Biochemist: Which surface of this bacterial kinase does the minibinder cover?
The target sequence is: MAGQLVIFVGLQAAGKSSFFRERFASTHAHVSKDLMPRAARDKESRQLAQIEQALLIGQPVVVDNTNPRAADRAPLIELARRYEARVVGYFFEPGIQDSLRRNAAREPQVPKVAIFTTAKKLQPPSFEEGFDEIHDVRLAEGGGFSVAQRAR
The starting binder is: NAEIERELQELIEIVVEMARLEGFRLTRRQLAFLRRYFRRFFRRGGDRYEIAERLYEYLARNQ

Modelled complex:
Amino acid sequence: MAGQLVIFVGLQAAGKSSFFRERFASTHAHVSKDLMPRAARDKESRQLAQIEQALLIGQPVVVDNTNPRAADRAPLIELARRYEARVVGYFFEPGIQDSLRRNAAREPQVPKVAIFTTAKKLQPPSFEEGFDEIHDVRLAEGGGFSVAQRAR
Amino acid sequence: NAEIERELQELIEIVVEMARLEGFRLTRRQLAFLRRYFRRFFRRGGDRYEIAERLYEYLARNQ
């Protein structure tokens, strides 16, 4: 059975983990660097191993990181292609002020510098990278999500 | 060392942008202070984002 690799793309505090809990937690493995110790070495290799393990057993998997640049996403997509898995992207509409506000209201917080750094690096995902689907996500003020599948 | 100086410049640019969006400017003296502290902490191996955040908050409070 072919697996599925879901890649989230967006700023810190953009609602990615809440979206995972609401839409994917009952069906998908959860891979996130935030689940690793801060000082852990080889996080990229550990993460790729987690993803590969899920794909091997046909378990769909979400990569819940910022994944800001095409270069950051490329190894994930390449791994999924090796296992003939479907590659689905969710792009969380970037809003620095919204992310700063949500980050300030939660615990634990990330440094604001990290949010600005990610925003500077952020490259919207494109089909040329090898995504089979791309969905655009907006987080509403009431806590709901608006999701629209992007046309090719 | 060139890697460190590139990283330092990127952090300075980000801190300047943060100040602008929060409605204040860092002076030349404050920027020089940030550069000296970043270099010192980078050599010690500290977390650059945490250090930058703390120093920014200190400067923002002590305008």

Structural biologist: The site is mostly helical, taking in the target's I96, Q97, L100 and much of the stretch from K112 to K121, with R38 and P111 on loops. The starting binder has no reliable placement there. Every structure and outcome here comes from computation, not from an assay.

Biochemist: The first trial mutates the binder from E to Q at positions 22 and 53, in helices 1 and 3.

Structural biologist: With no settled pose, neither has known contacts. The pair is predicted to diminish binding and is dropped. The variant is also unplaced, so contacts offer no explanation.

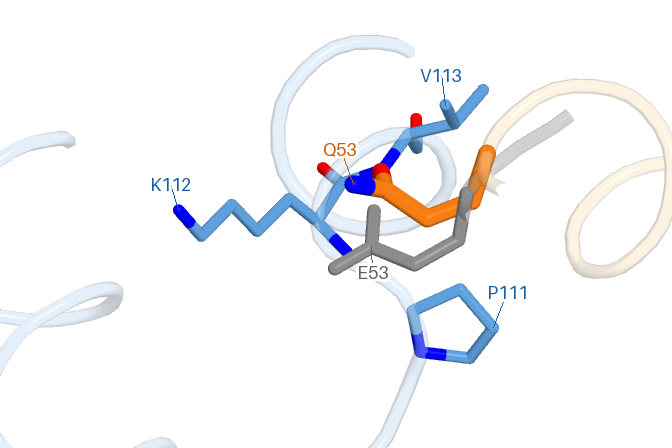
E to Q at position 53 near target P111, K112 and V113, with the old side chain gray, the new one orange and the target blue. These views use one predicted model apiece and draw its polar contacts as dashes; only those that persist from model to model count as bonds in the text.

Biochemist: What about E to L at position 13, Y to F at 49 and E to M at 50?

Structural biologist: Again, there are no earlier contacts to consult. The set is predicted to be neutral. The added hydrophobicity yields no dependable pose, and the starting design stays.

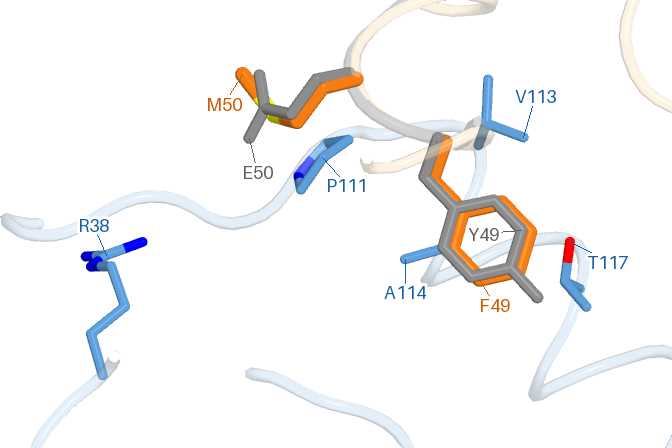
Y to F at position 49 and E to M at 50, with target R38, P111, V113, A114 and T117.

Biochemist: And I to V at position 14, with E to D at 53?

Structural biologist: These shorten two residues with no established partners. They are predicted to boost binding, giving us the current lead. A pose emerges: V14 rests on the target's F116 and T117, while D53 meets its P111, K112 and V113, hydrogen-bonding to the backbone of the latter two. Aspartate suits the exposed amides at a helix's start and may cap this one, though either mutation could contribute.

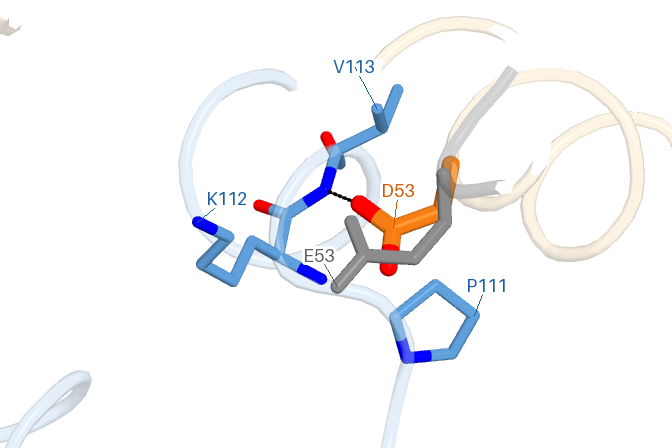
E to D at position 53, with target P111, K112 and V113.

Biochemist: Next come E to N at position 22, Y to H at 49 and A to G at 52.

Structural biologist: E22 forms a salt bridge with target K112, Y49 lies against P111, A114 and T117, and A52 touches V113. The combination is predicted to be deleterious. The pose becomes uncertain, perhaps because a charge pair and nonpolar surface go together.

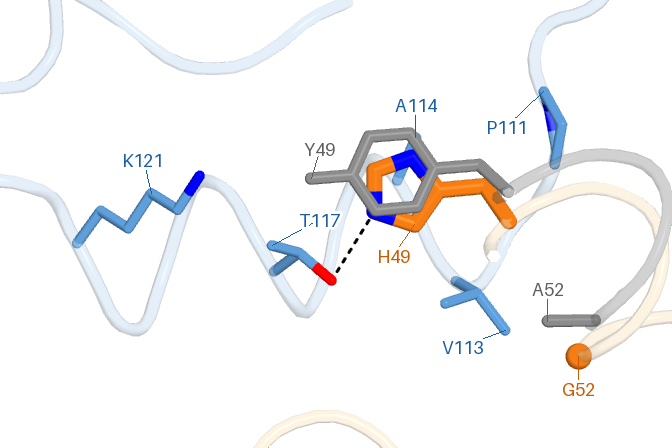
Y to H at position 49 and A to G at 52, with target P111, V113, A114, T117 and K121.

Biochemist: How about E to D at position 50 and D to I at 53?

Structural biologist: E50 leans on target P111, and D53 holds the backbone hydrogen bonds. This is predicted to diminish binding. No clear pose survives, plausibly because isoleucine's side chain cannot accept those bonds.

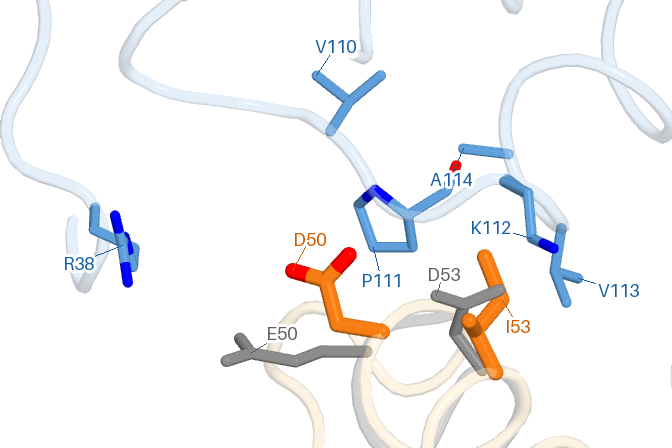
D to I at position 53 and E to D at 50, overlaid on the earlier pose near target R38, P111, K112 and V113.

Biochemist: Suppose we take Y to I at position 49 and D to V at 53.

Structural biologist: Both original residues flank target P111. The pair is predicted to be deleterious. Placement is unreliable, probably because branched aliphatic groups replace neither a broad ring nor a hydrogen-bond acceptor.

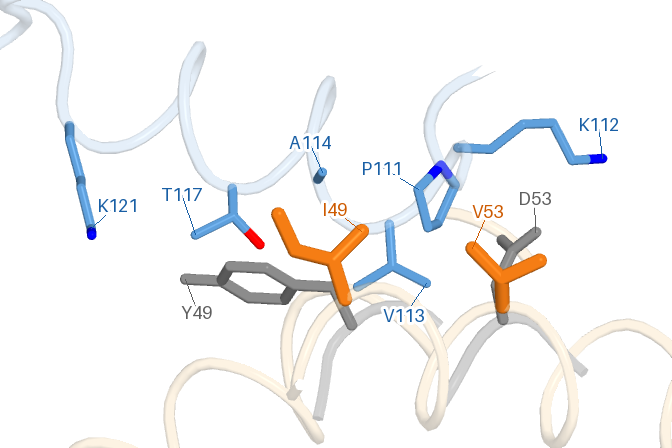
Y to I at position 49 and D to V at 53, overlaid on the earlier pose near target P111, K112, V113, A114 and T117.

Biochemist: What of V to A at position 14 and D to Y at 53?

Structural biologist: V14 covers target F116 and T117, and D53 sits at the helix's start. The mutations are predicted to diminish binding, leaving the current lead unchanged. The binder has no firm position; alanine may be too small, or tyrosine too bulky.

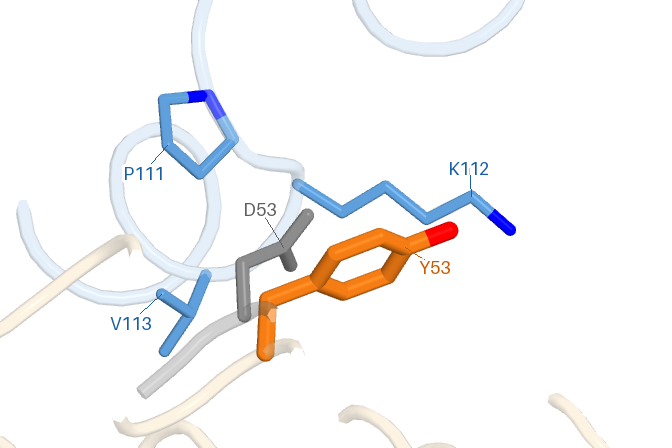
D to Y at position 53, with target P111, K112 and V113.

Biochemist: Then there is E to L at position 7, L to F at 21 and F to L at 38.

Structural biologist: Only L21, in helix 1, has a steady partner, target F116. The set is predicted to boost binding strongly and becomes the current lead. F21 reaches I96 and Q97 as well, and binder E17 replaces E13 in a salt bridge to target K120. The ring's wider reach is the likeliest reason, although it is not tested alone.

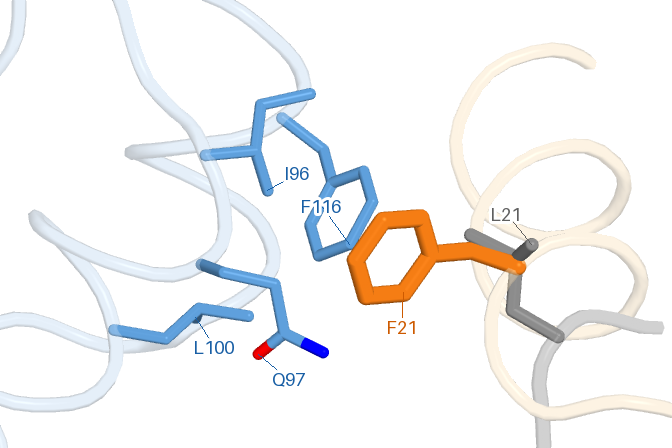
L to F at position 21, with target I96, Q97, L100 and F116.

Biochemist: What follows from V to Q at position 14 and Y to Q at 56?

Structural biologist: V14 sits on target F116 and T117, whereas Y56 only grazes K112. This is predicted to be strongly deleterious. The pose dissolves, possibly because a longer, polar side chain fits poorly against F116.

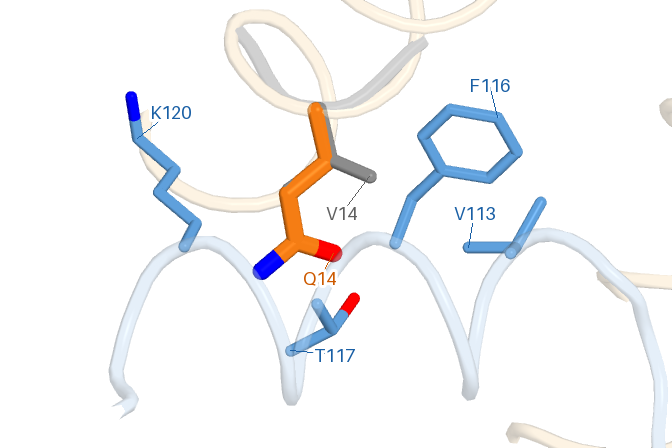
V to Q at position 14, overlaid on the earlier pose near target V113, F116, T117 and K120.

Biochemist: Consider A to S at position 19, F to W at 33 and Y to E at 37.

Structural biologist: None, in helix 1 or 2, consistently touches the target. Together they are predicted to be beneficial and join the current lead. The replacements make no lasting contacts either, so the interface doesn't explain the gain.

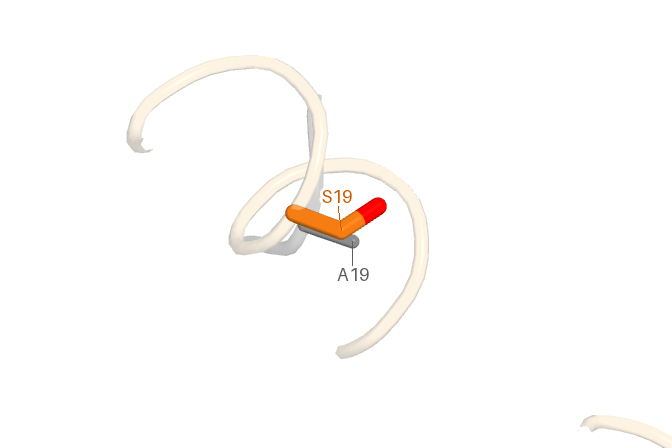
A to S at position 19, with no target residue close enough to draw.

Biochemist: And F to A at position 21, with E to P at 50?

Structural biologist: F21 spans target I96, Q97 and F116, while E50 touches P111 and now pairs with target R38. The mutations are predicted to diminish binding. A21 keeps only F116, and P50 only P111. Lost contacts may be responsible, and proline can also strain a helix.

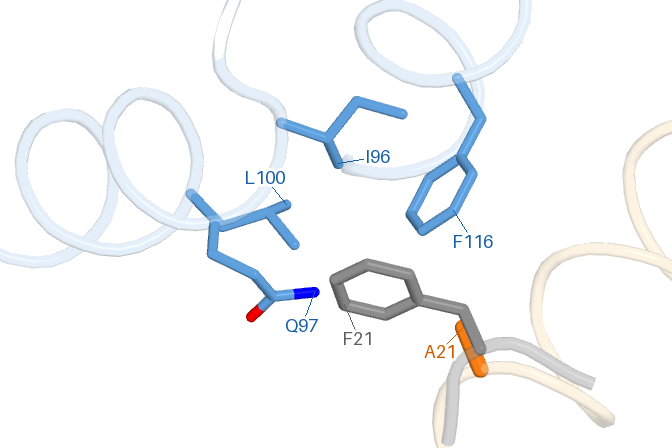
F to A at position 21, with target I96, Q97, L100 and F116.

Biochemist: What about F to E at position 21 and D to Q at 53?

Structural biologist: These replace the ring reaching target I96 and the backbone-binding aspartate. They are predicted to be deleterious. Q53 retains the hydrogen bonds but loses packing against K112, and E21 touches only F116. Salt bridges from binder E17 to target K120 and binder E57 to K112 vanish, and binder R48 nears the like-charged K121. Those hydrogen bonds alone seem insufficient.

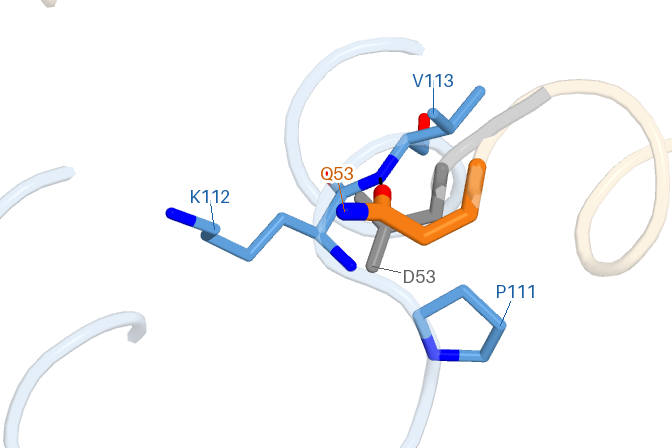
D to Q at position 53, with target P111, K112 and V113.

Biochemist: How do F to N at position 21 and E to Q at 22 fare?

Structural biologist: F21 bridges two target helices, and E22 pairs with K112. This trial is predicted to diminish binding. N21 retains just F116, Q22 has no steady partner, and the E17 bridge to target K120 goes. Reduced packing and charge pairing could both matter.

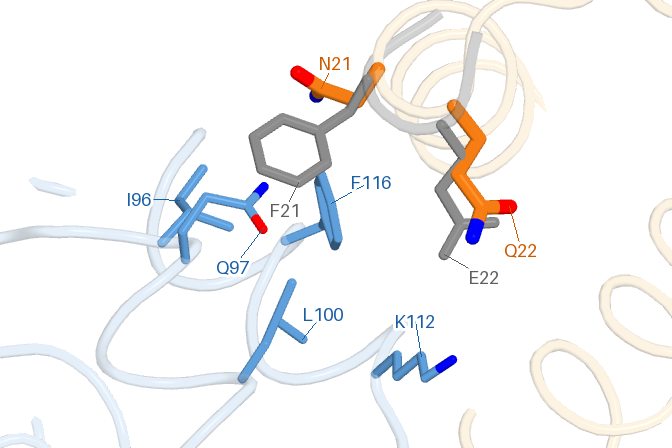
F to N at position 21 and E to Q at 22, with target I96, Q97, L100, K112 and F116.

Biochemist: Take M to Q at position 18, F to Y at 21 and Y to R at 49.

Structural biologist: M18 lies across target K112, V113 and F116, F21 reaches I96, and Y49 covers P111, V113, A114 and T117. The set is predicted to diminish binding sharply. Y21 stays well packed and hydrogen-bonds to Q97, but Q18 keeps only F116, and R49 leaves P111 and approaches K121. Binder A52 and D53 also lose contacts. I suspect lost packing and charge repulsion more than the tyrosine.

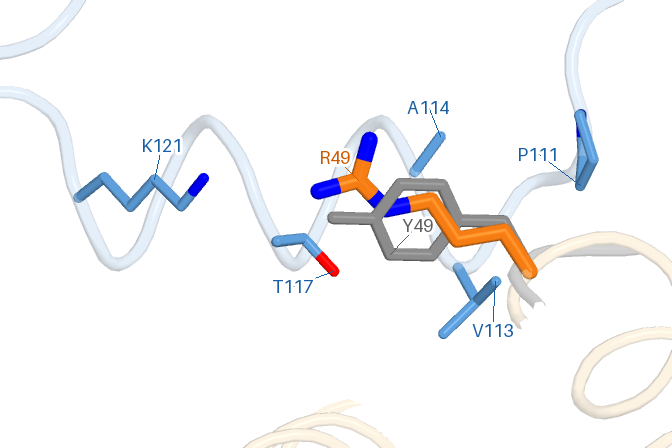
Y to R at position 49, with target P111, V113, A114, T117 and K121.

Biochemist: And V to M at position 14, with E to K at 57?

Structural biologist: V14 contacts target F116 and T117, and E57 pairs with K112. This is predicted to be strongly deleterious. M14 extends to K120, but K57 has no partner, and D53 loses its hold on target V113. Reversing the charge probably hurts, and methionine may shift the fit.

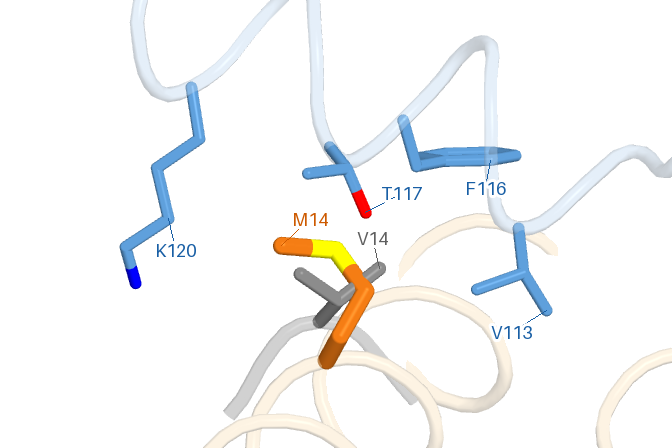
V to M at position 14, with target V113, F116, T117 and K120.

Biochemist: What about E to M at position 13, M to L at 18 and Y to F at 49?

Structural biologist: E13 brushes target K120, while M18 and Y49 both touch V113 among other residues. The set is predicted to diminish binding, so the current lead stands. F49 preserves the ring's contacts, but M13 has none and L18 misses V113. Methionine's reach at 18 may matter.

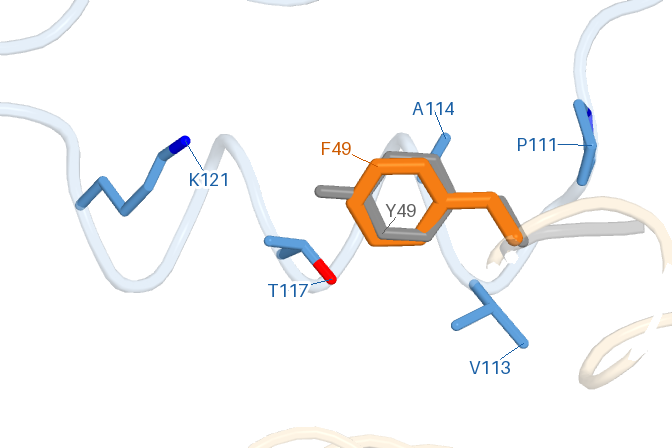
Y to F at position 49, with target P111, V113, A114, T117 and K121.

Biochemist: And T to S at position 27, with F to R at 41?

Structural biologist: They sit in a loop and helix 2, without steady target contacts. The pair is predicted to be beneficial and is kept. Neither replacement engages the target, so any effect is presumably indirect.

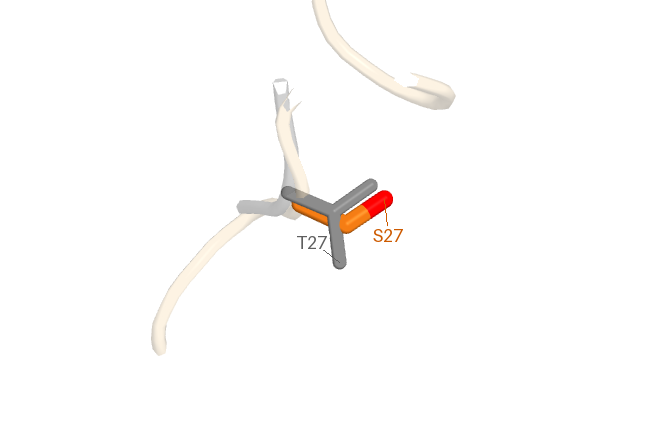
T to S at position 27, with no target residue close enough to draw.

Biochemist: Which design comes out best?

Structural biologist: That last one, with a confident modelled interface and far better predicted binding than the start. It carries L7, V14, S19, F21, S27, W33, E37, L38, R41 and D53.
Its sequence is: NAEIERLLQELIEVVVEMSRFEGFRLSRRQLAWLRRELRRRFRRGGDRYEIADRLYEYLARNQ

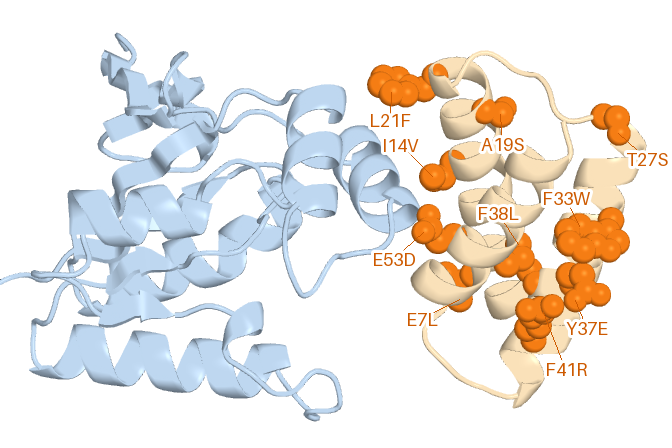
The final complex, with the target pale blue, the binder pale orange and side chains differing from the start as orange spheres.

Biochemist: So what does this target want from a binder?

Structural biologist: The predictions favor nonpolar packing from helices 1 and 3, edged with acids. That means compact V14 on the target's F116 and T117, flexible M18 across K112, V113 and F116, and aromatic F21 reaching I96, Q97, L100 and F116. A ring at 49 covers P111, A114 and T117, with E50 on P111 and A52 on V113. Short, acidic D53 meets the backbone of K112 and V113, while binder E22 and E57 pair with target K112, and E17 with K120.

They disfavor small or nonaromatic polar residues at 21, hydrophobic ones at 53, resizing 14, removing the charge at 22 and positive charges at 49 or 57. Since every trial combines mutations, each preference remains an inference.